Client: What is the target here, and where does the binder sit? The sequences are these.
Target, profilin from Vannella robusta: MSANDAAEQLSALDLNLKEIDEETAGKVFESIKGLKQVKDVVVFNTEGKALHATMDLPEKEIVELTTLYTDKKTALQKAITLKGERHEVHRFFAKEGLIYGRLGKGSKDSIGAALIKNFSNVIVLVTYGFPYLSARVLPLVRKELSKF
Starting binder, 74 residues: DYEEFYRLFEALFSPRSRSSFEAFEALIELVRNNDELFELYRRQRENYEDDDDYDRDDLQELLAYLEYVREKAQ

The predicted pose of the binder on its target:
């Protein structure tokens, strides 16, 4: 496979994600909100508009969250910043649309935050408190999102 | 057990989330009731020097969780 073929396949990954409408985004929101491990959830579109939310984020922060998918360097530099608090990025799974980090460096007061892009036009932000691990919360969220 | 520990520890940093998360679960099960492997994990995390992807912070998240579940099992 040539270098152009590999680049075309990488750029086509987002094209394989389906779009959802605002009614479906509301159902996604209610489903994720119902998970006991999830503290806050924000469903927003790739244009930076919050569609449904349990926490109020400044529009500027939501727009910035959409830019974290640009590359790993951008995600590390900007962090998942919520209400002015940096949730430093721990992992960046580019091909999976998954970025997560944590505020508080693993302390018992720490808050995990993750961005999950399972749809071409909608991104889901979740937060979760200690002792819920990213490795456990995120598969549950991804499983819920896969129902849609 | 040491061989399995190192294999799982390395797998934590898999570039694929499913493999990484499975390694987290397997490592928790391997370590939670084994004082020698818990101390090995603590030493591995303490000596970990790769800062590029905040991997040390991810290791700290797991360490804090292991301390929590081991305390609850006492």

Consultant: Profilin is a small protein best known for binding actin. The site combines a greasy patch (Phe93, Leu98, Tyr100, Ala135, Leu138, Pro139) with basic residues (Lys72, Arg91, Arg102, Lys105, Arg136). The binder's helix 2 lays Phe21 on the patch and pairs Glu25 with Arg136, while its helix 4 sets acids against the basic residues and Tyr65 and Tyr68 by Phe130 and Pro131. Every structure and every gain, loss or tie discussed here is a computer estimate, not a laboratory result. A variant becomes the parent only if it ranks higher than the current one.

Client: The first variant puts leucine in place of Arg16, in a loop, and valine in place of Ala64, on helix 4. How does it fare?

Consultant: It ranks far lower, so the parent stays. Both old residues only graze the target, Arg16 near Phe93 and Glu96, Ala64 near Gly106 and Phe130, and the new ones do much the same. Binder Glu71 also loses its salt bridge to target Lys108, but these small changes don't clearly explain so large a drop.

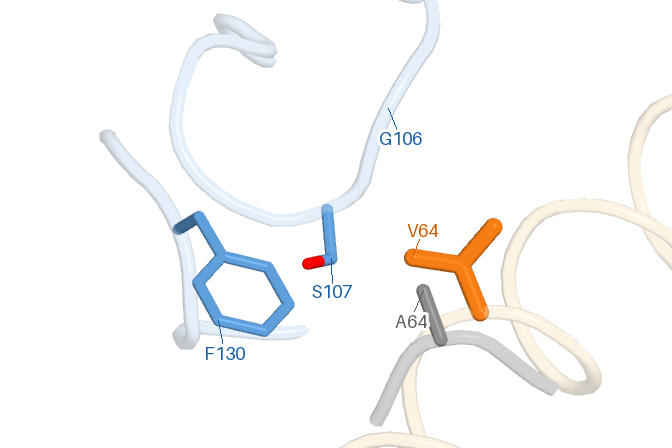
Valine (orange) in place of the binder's Ala64 (gray), near the target's Gly106, Ser107 and Phe130 (blue). Here and below, any dashes link polar atoms that lie close in one sampled model; the text goes by what most predictions agree on, which may be fewer bonds.

Client: Next, leucine in place of Arg16 again, with tryptophan in place of Phe21 and tyrosine in place of Glu71?

Consultant: A large predicted loss. In the parent, Phe21 packs against target Phe93, Leu98, Tyr100, Ala135, Leu138 and Pro139, and Glu71 pairs with Lys108. The model can't place the variant reliably. The bulkier tryptophan may not fit where phenylalanine does, though the three edits can't be separated.

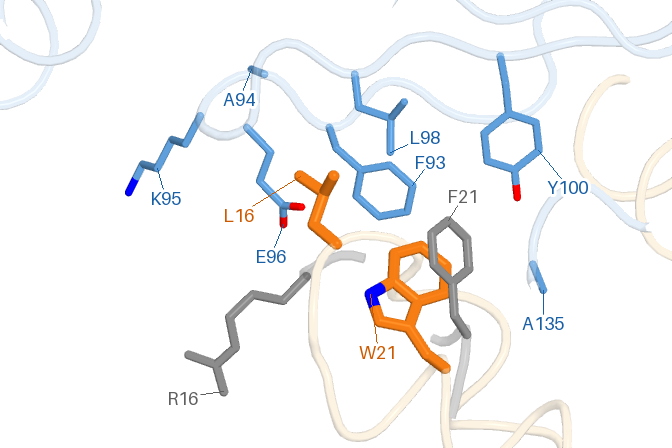
Tryptophan in place of Phe21 and leucine in place of Arg16, laid onto the earlier pose near the target's Phe93, Leu98 and Tyr100.

Client: What about lysine in place of Pro15, in the loop, and tryptophan in place of Asp57, on helix 4?

Consultant: Predicted binding is much weaker. Asp57 packs on target His90 and Lys105 and forms a salt bridge with that lysine; Pro15 merely skims Phe93 and Glu96. No dependable placement emerges for the variant. Tryptophan can't replace the lost negative charge, which is a plausible part of the problem.

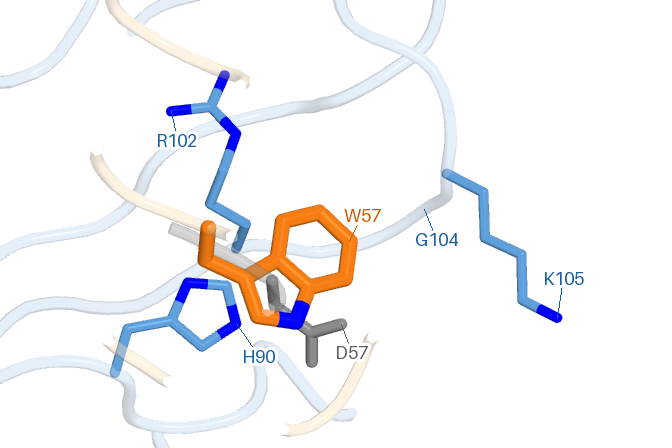
Tryptophan in place of the binder's Asp57, near the target's His90 and Lys105.

Client: And aspartate in place of Tyr54 with glycine in place of Asp57, neighbours on helix 4?

Consultant: This one ranks higher and becomes the parent. The contacts don't say why: Tyr54 gives up its packing on target Leu76 and His90, the salt bridge from position 57 to Lys105 goes, and Phe21 no longer packs on Phe93. Aspartate finds no steady partner, and glycine only brushes His90. The gain belongs to the pair, not to either edit.

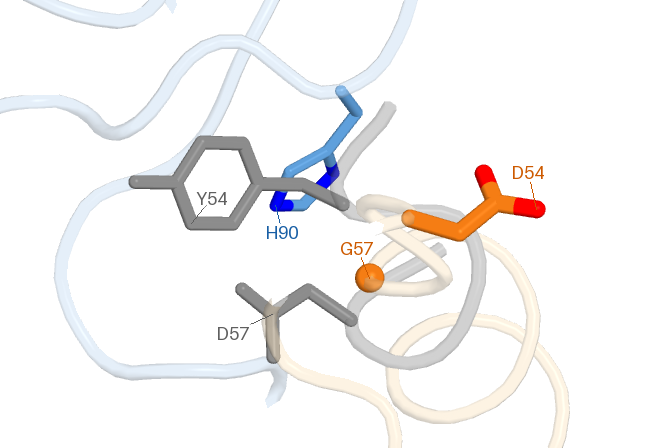
Aspartate in place of Tyr54 and glycine in place of Asp57, with the old binder laid onto the new pose near the target's His90.

Client: On that new parent, histidine in place of Arg16, tyrosine in place of Phe21 and arginine in place of Gln60?

Consultant: The modelled interface deteriorates badly. Tyrosine still packs on target Tyr100, Ala135 and Pro139, but loses Leu98 and Leu138. Gln60 packs on Lys105, whereas arginine only grazes that stretch. A polar hydroxyl in a greasy patch and a positive charge near a lysine both look unhelpful, without either being singled out.

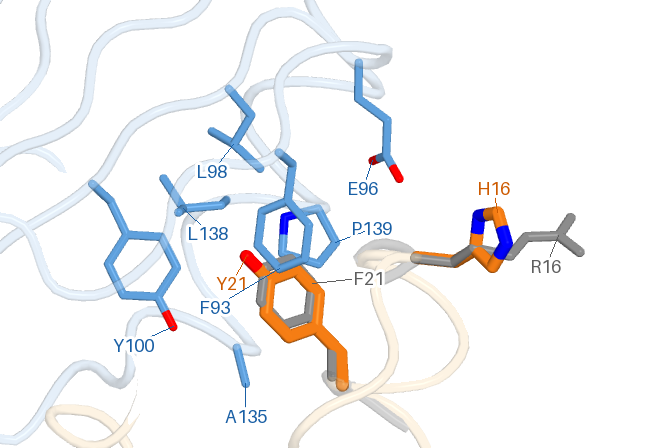
Tyrosine in place of Phe21 and histidine in place of Arg16, near the target's Leu98, Tyr100 and Leu138.

Client: Then tryptophan in place of Leu12, on helix 1, aspartate in place of Phe21 and lysine in place of Asp55, on helix 4?

Consultant: It ranks far lower. Leu12 offers a backbone hydrogen bond to target Arg91, Phe21 fills the greasy patch, and Asp55 barely meets His90. With all three changed, no trustworthy pose remains. A charged aspartate is a poor match for the patch, so that edit probably contributes.

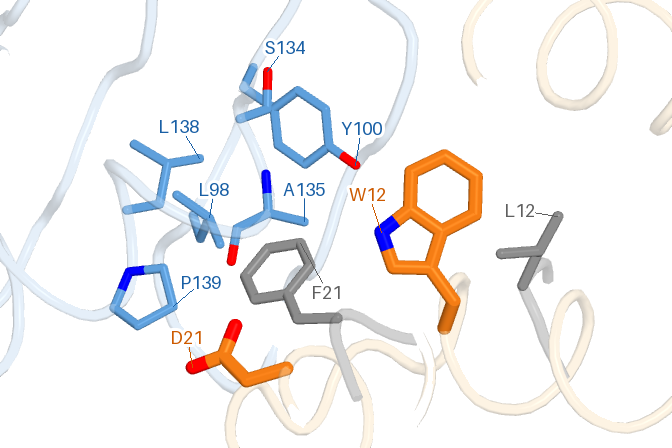
Aspartate in place of Phe21 and tryptophan in place of Leu12, laid onto the earlier pose near the target's Leu98, Tyr100 and Ala135.

Client: How about methionine in place of Ser17, on helix 2, asparagine in place of Glu61 and tryptophan in place of Ala64, both on helix 4?

Consultant: A large predicted loss, even though some packing is added. Methionine reaches target Phe93, Glu96 and Leu98, and tryptophan reaches Lys105, Gly106 and Ser107. But Ser17's hydrogen bonds to Glu96 and Arg142 vanish, as do Glu61's salt bridge to Arg102 and its hydrogen bonds to Ser134. Neutral asparagine can't supply that charge, so extra packing perhaps doesn't compensate.

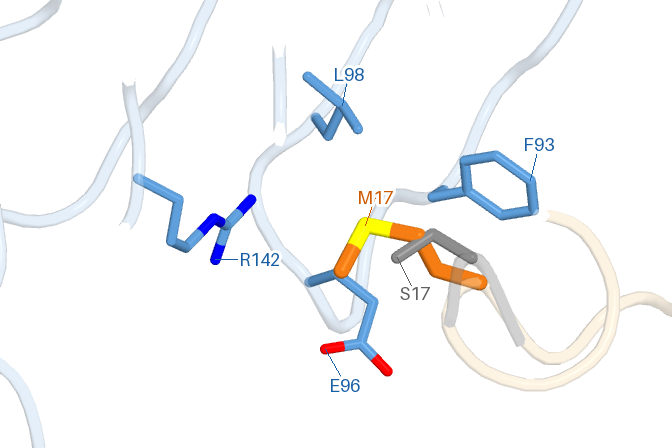
Methionine in place of the binder's Ser17, near the target's Phe93, Glu96 and Arg142.

Client: Next, glutamine in place of Ser14, in the loop, and tryptophan in place of Tyr65, on helix 4?

Consultant: Predicted binding is far weaker. Tyr65 packs on target Pro131, Leu133 and Arg136 and hydrogen-bonds to that arginine; Ser14 gives a backbone hydrogen bond to Arg91. The variant has no reliable pose. Tryptophan is aromatic too but lacks the hydroxyl, which may matter here.

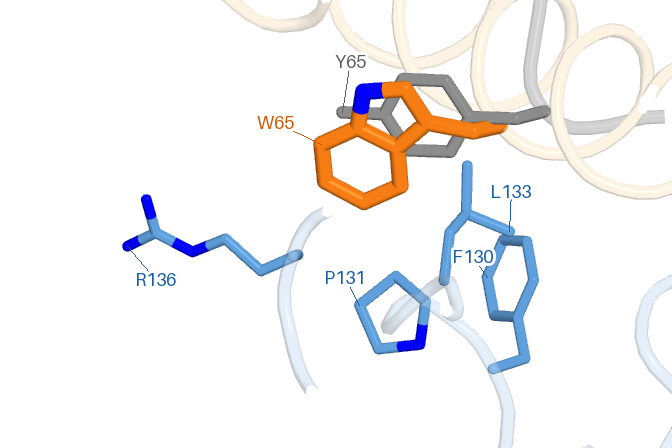
Tryptophan in place of the binder's Tyr65, near the target's Pro131, Leu133 and Arg136.

Client: What of alanine in place of Ile28, on helix 2, serine in place of Gly57 and asparagine in place of Asp58?

Consultant: It ranks far lower. Asparagine keeps the hydrogen bond to target Tyr100 and the packing on Arg91, but no longer packs on Tyr100. Serine gains packing on His90, alanine loses Ile28's light touch on Leu133 and Arg136, and Tyr65 comes off Pro131. Losing a negative charge beside Arg91 is one likely cost.

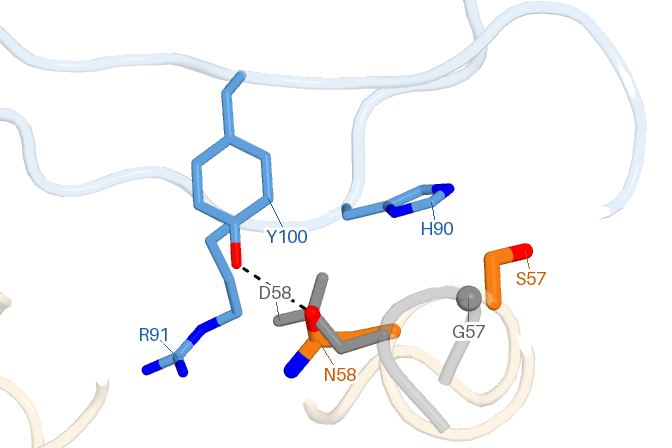
Asparagine in place of Asp58 and serine in place of Gly57, near the target's His90, Arg91 and Tyr100.

Client: And methionine in place of Pro15, aspartate in place of Glu25, on helix 2, and tyrosine in place of Asp55?

Consultant: The interface is predicted to weaken sharply. Aspartate keeps the salt bridge to target Arg136 but not the packing, perhaps because it is shorter. Tyrosine newly packs on Arg91, while methionine only grazes Phe93. Ser17 loses its hydrogen bond to Arg142, and Tyr65 its packing on Arg136.

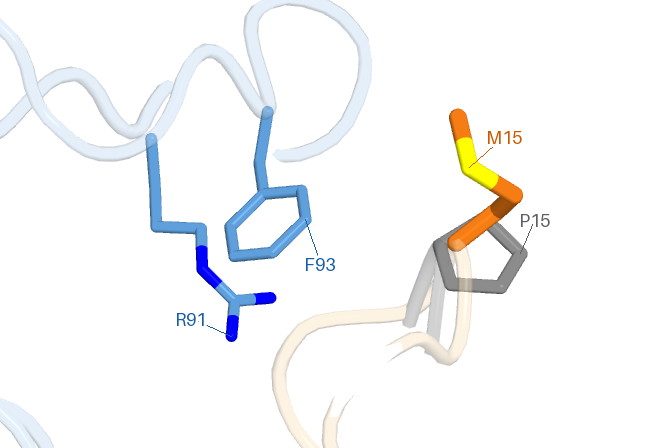
Methionine in place of the binder's Pro15, near the target's Arg91 and Phe93.

Client: Tyrosine in place of Phe13, on helix 1, with tryptophan in place of Ser14?

Consultant: Another large predicted loss. Phe13 hardly meets target Arg91, and Ser14 hydrogen-bonds to it through its backbone. The model loses its grip on the pose. Tryptophan is far larger than serine and may crowd the loop, though tyrosine's share is unknown.

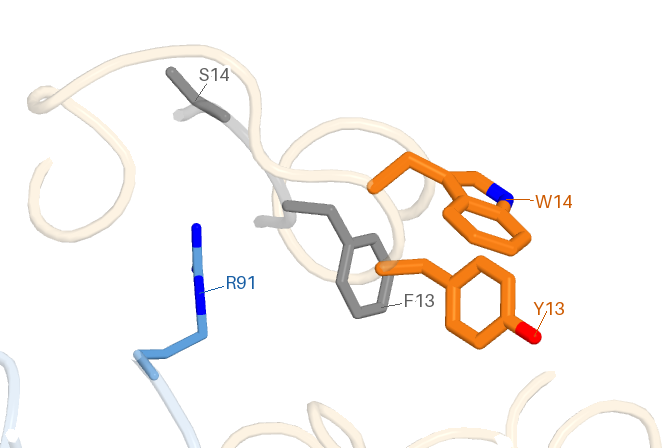
Tryptophan in place of Ser14 and tyrosine in place of Phe13, laid onto the earlier pose near the target's Arg91.

Client: Phenylalanine in place of Ser14, serine in place of Asp58 and glutamine in place of Glu61?

Consultant: This variant ranks far lower. Asp58 packs on target Arg91 and Tyr100 and hydrogen-bonds to the tyrosine; Glu61 holds Arg102 and Ser134. Two acids facing basic residues become neutral, a reasonable explanation for why no convincing pose survives, but the loop edit is tangled in as well.

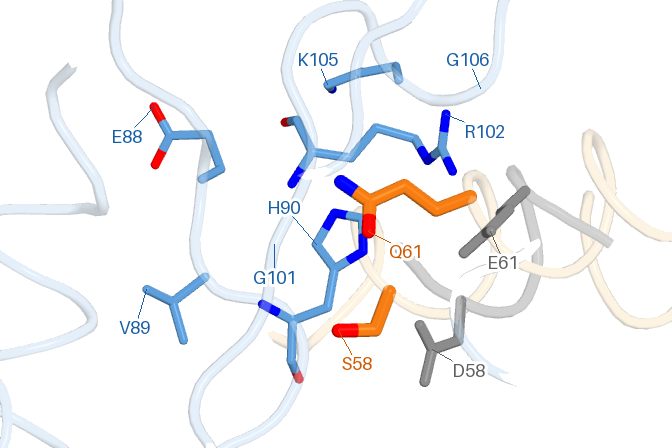
Glutamine in place of Glu61 and serine in place of Asp58, laid onto the earlier pose near the target's His90 and Arg102.

Client: Then asparagine in place of Leu12, valine in place of Phe21 and glutamate in place of Tyr65?

Consultant: Predicted binding is much weaker, again without a dependable pose. Valine is greasy but smaller than phenylalanine, so it probably fills less of the patch around target Leu98 and Leu138. Glutamate gives up the aromatic ring that packs on Pro131 and Leu133. The edits' separate shares can't be told.

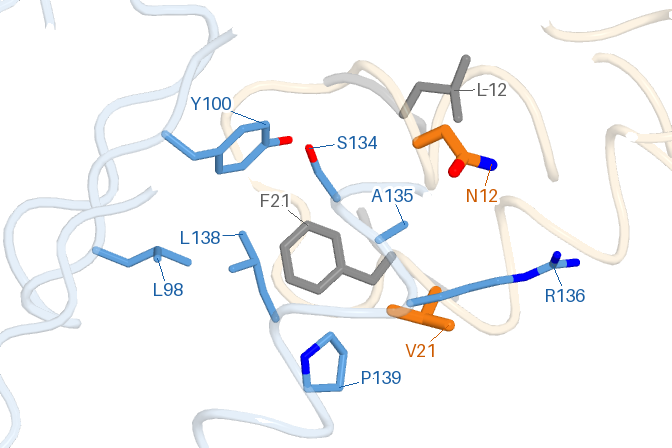
Valine in place of Phe21 and asparagine in place of Leu12, laid onto the earlier pose near the target's Leu98, Tyr100 and Leu138.

Client: Alanine in place of Arg16, glutamate in place of Phe24, on helix 2, and tyrosine in place of Ala64?

Consultant: It ranks far lower. Phe24 packs on target Ala135, Arg16 and Ala64 only graze the surface, and the variant's placement is unreliable. A charged glutamate suits a greasy contact badly, and tyrosine is much bulkier than alanine; either could be at fault.

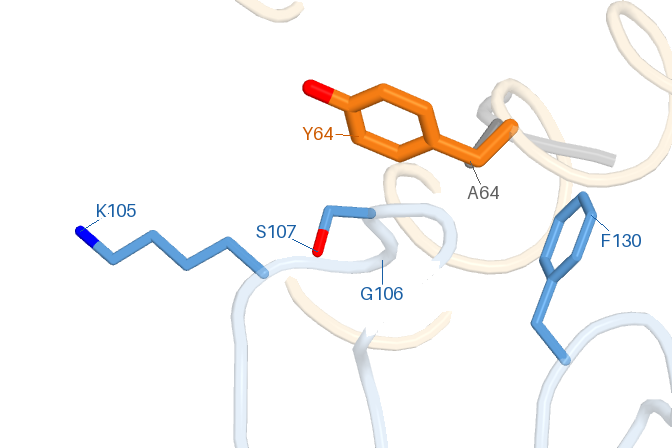
Tyrosine in place of the binder's Ala64, near the target's Lys105, Gly106 and Phe130.

Client: Valine in place of Ser20 and alanine in place of Val31, both on helix 2, and isoleucine in place of Asp55?

Consultant: A predicted gain, and this variant becomes the parent. Ser20's hydrogen bond to target Arg91 gives way to valine packing on Arg91 and Phe93, and isoleucine also packs on Arg91. Position 31 has no steady target contact before or after, and Ser14's backbone hydrogen bond to Arg91 is lost. The added greasy contact plausibly helps, but the credit is shared.

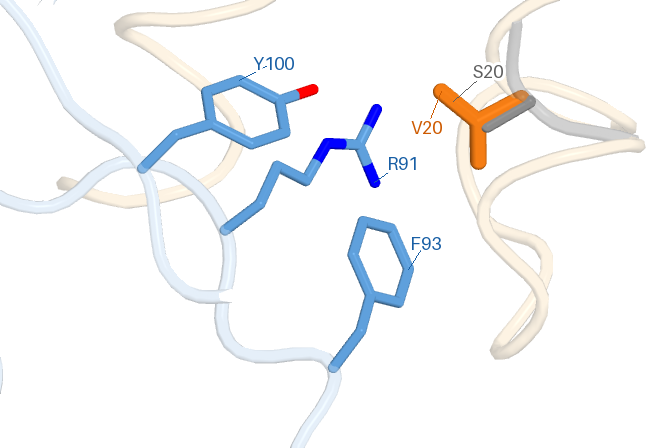
Valine in place of the binder's Ser20, near the target's Arg91, Phe93 and Tyr100.

Client: On this parent, alanine in place of Leu12 and asparagine in place of Ala64?

Consultant: It ranks far lower. Alanine keeps the backbone hydrogen bond to target Arg91, and asparagine adds one to Lys105's backbone while still packing on Gly106. Yet Ser17 loses its packing on Phe93 and its hydrogen bonds to Glu96. That loss fits the result, though which edit triggers it is unclear.

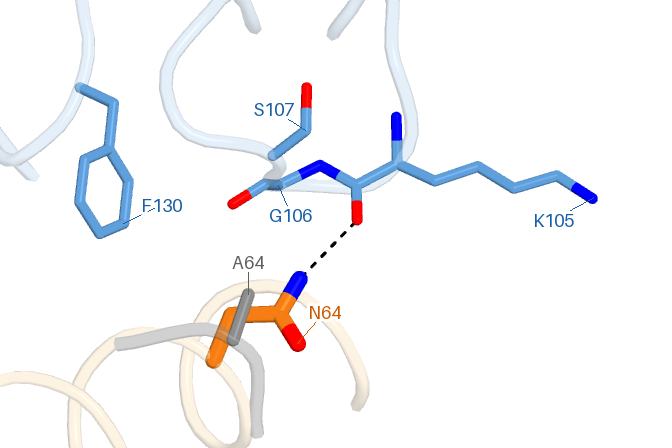
Asparagine in place of the binder's Ala64, near the target's Lys105, Gly106 and Ser107.

Client: And arginine in place of Asp58 with histidine in place of Ala64?

Consultant: The modelled interface deteriorates badly. Asp58's salt bridge to target Arg91 and hydrogen bond to Tyr100 disappear, and arginine sits close to Arg91, positive near positive. Histidine gains hydrogen bonds to the backbone of Gly106 and Ser107, but they don't rescue the variant. Charge repulsion is a likely factor.

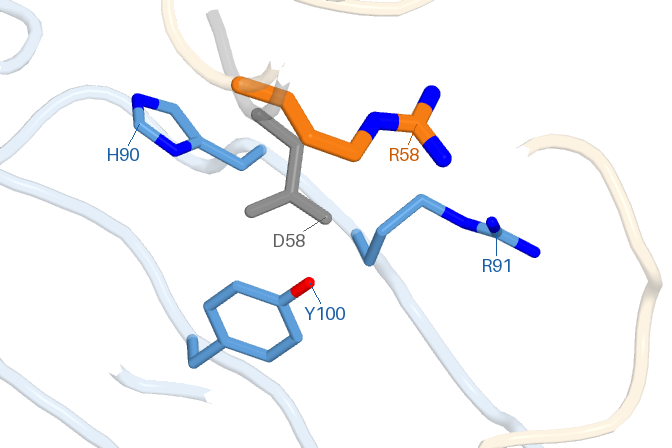
Arginine in place of the binder's Asp58, near the target's His90, Arg91 and Tyr100.

Client: Phenylalanine in place of Pro15, methionine in place of Phe21 and glutamine in place of Gly57?

Consultant: A large predicted loss, with no reliable pose. Methionine is greasy but not aromatic, so it may be a poor stand-in for Phe21 against target Leu98, Tyr100 and Leu138. Pro15 and Gly57 make only light contact in the parent, and their edits can't be ruled out as causes.

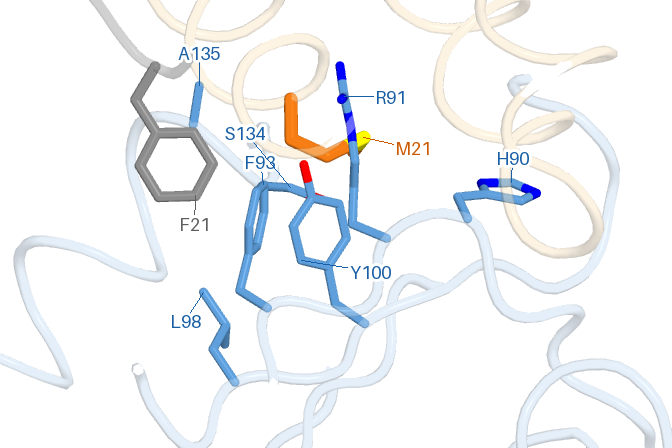
Methionine in place of Phe21, laid onto the earlier pose near the target's Phe93, Leu98 and Tyr100.

Client: Which design ends up best?

Consultant: The parent from the valine, alanine and isoleucine variant. It carries Val20, Ala31, Asp54, Ile55 and Gly57, ranks higher than the start, and has a confidently modelled interface. Asp54 is now computed to form a salt bridge with target Lys72. Whether it really binds is unknown.
Final binder: DYEEFYRLFEALFSPRSRSVFEAFEALIELARNNDELFELYRRQRENYEDDDDDIRGDLQELLAYLEYVREKAQ

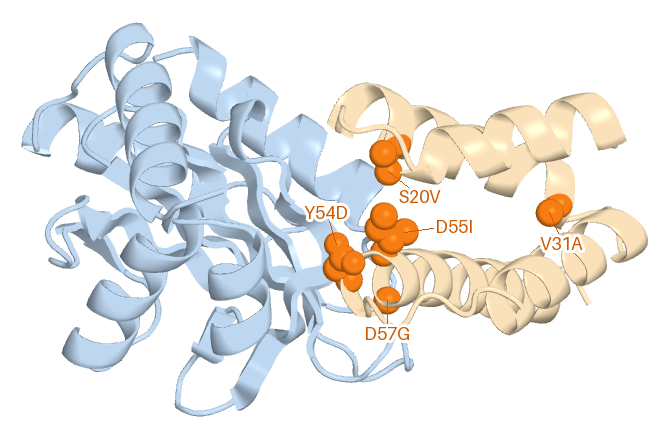
The whole final complex, target in pale blue and binder in pale orange, with side chains that differ from the start as orange spheres.

Client: So what does this target want from a binder?

Consultant: The predictions favor phenylalanine at position 21, on the patch of Leu98, Tyr100, Ala135, Leu138 and Pro139: tryptophan, tyrosine, aspartate, valine and methionine all come with large losses, always beside other edits. They favor acids facing the basic residues: Glu25 to Arg136, Asp58 to Arg91, Glu61 to Arg102. Every variant that neutralizes or reverses 58 or 61 ranks far lower, and so does the one that shortens 25. Acid isn't needed everywhere, since the pair that removes Asp57 gains.

Tyr65 looks worth keeping for both its ring and its hydroxyl, and Ser17 for its bonds to Glu96 and Arg142. Small greasy side chains at 20 and 55, near Arg91, arrive with a gain. At 64, valine, tryptophan, tyrosine, asparagine and histidine all accompany losses, so alanine is the safer choice. Best avoided are charge in the greasy patch, positive charge beside Arg91, and large residues in the loop at 14. Because edits always come in groups, these are leanings, not proofs.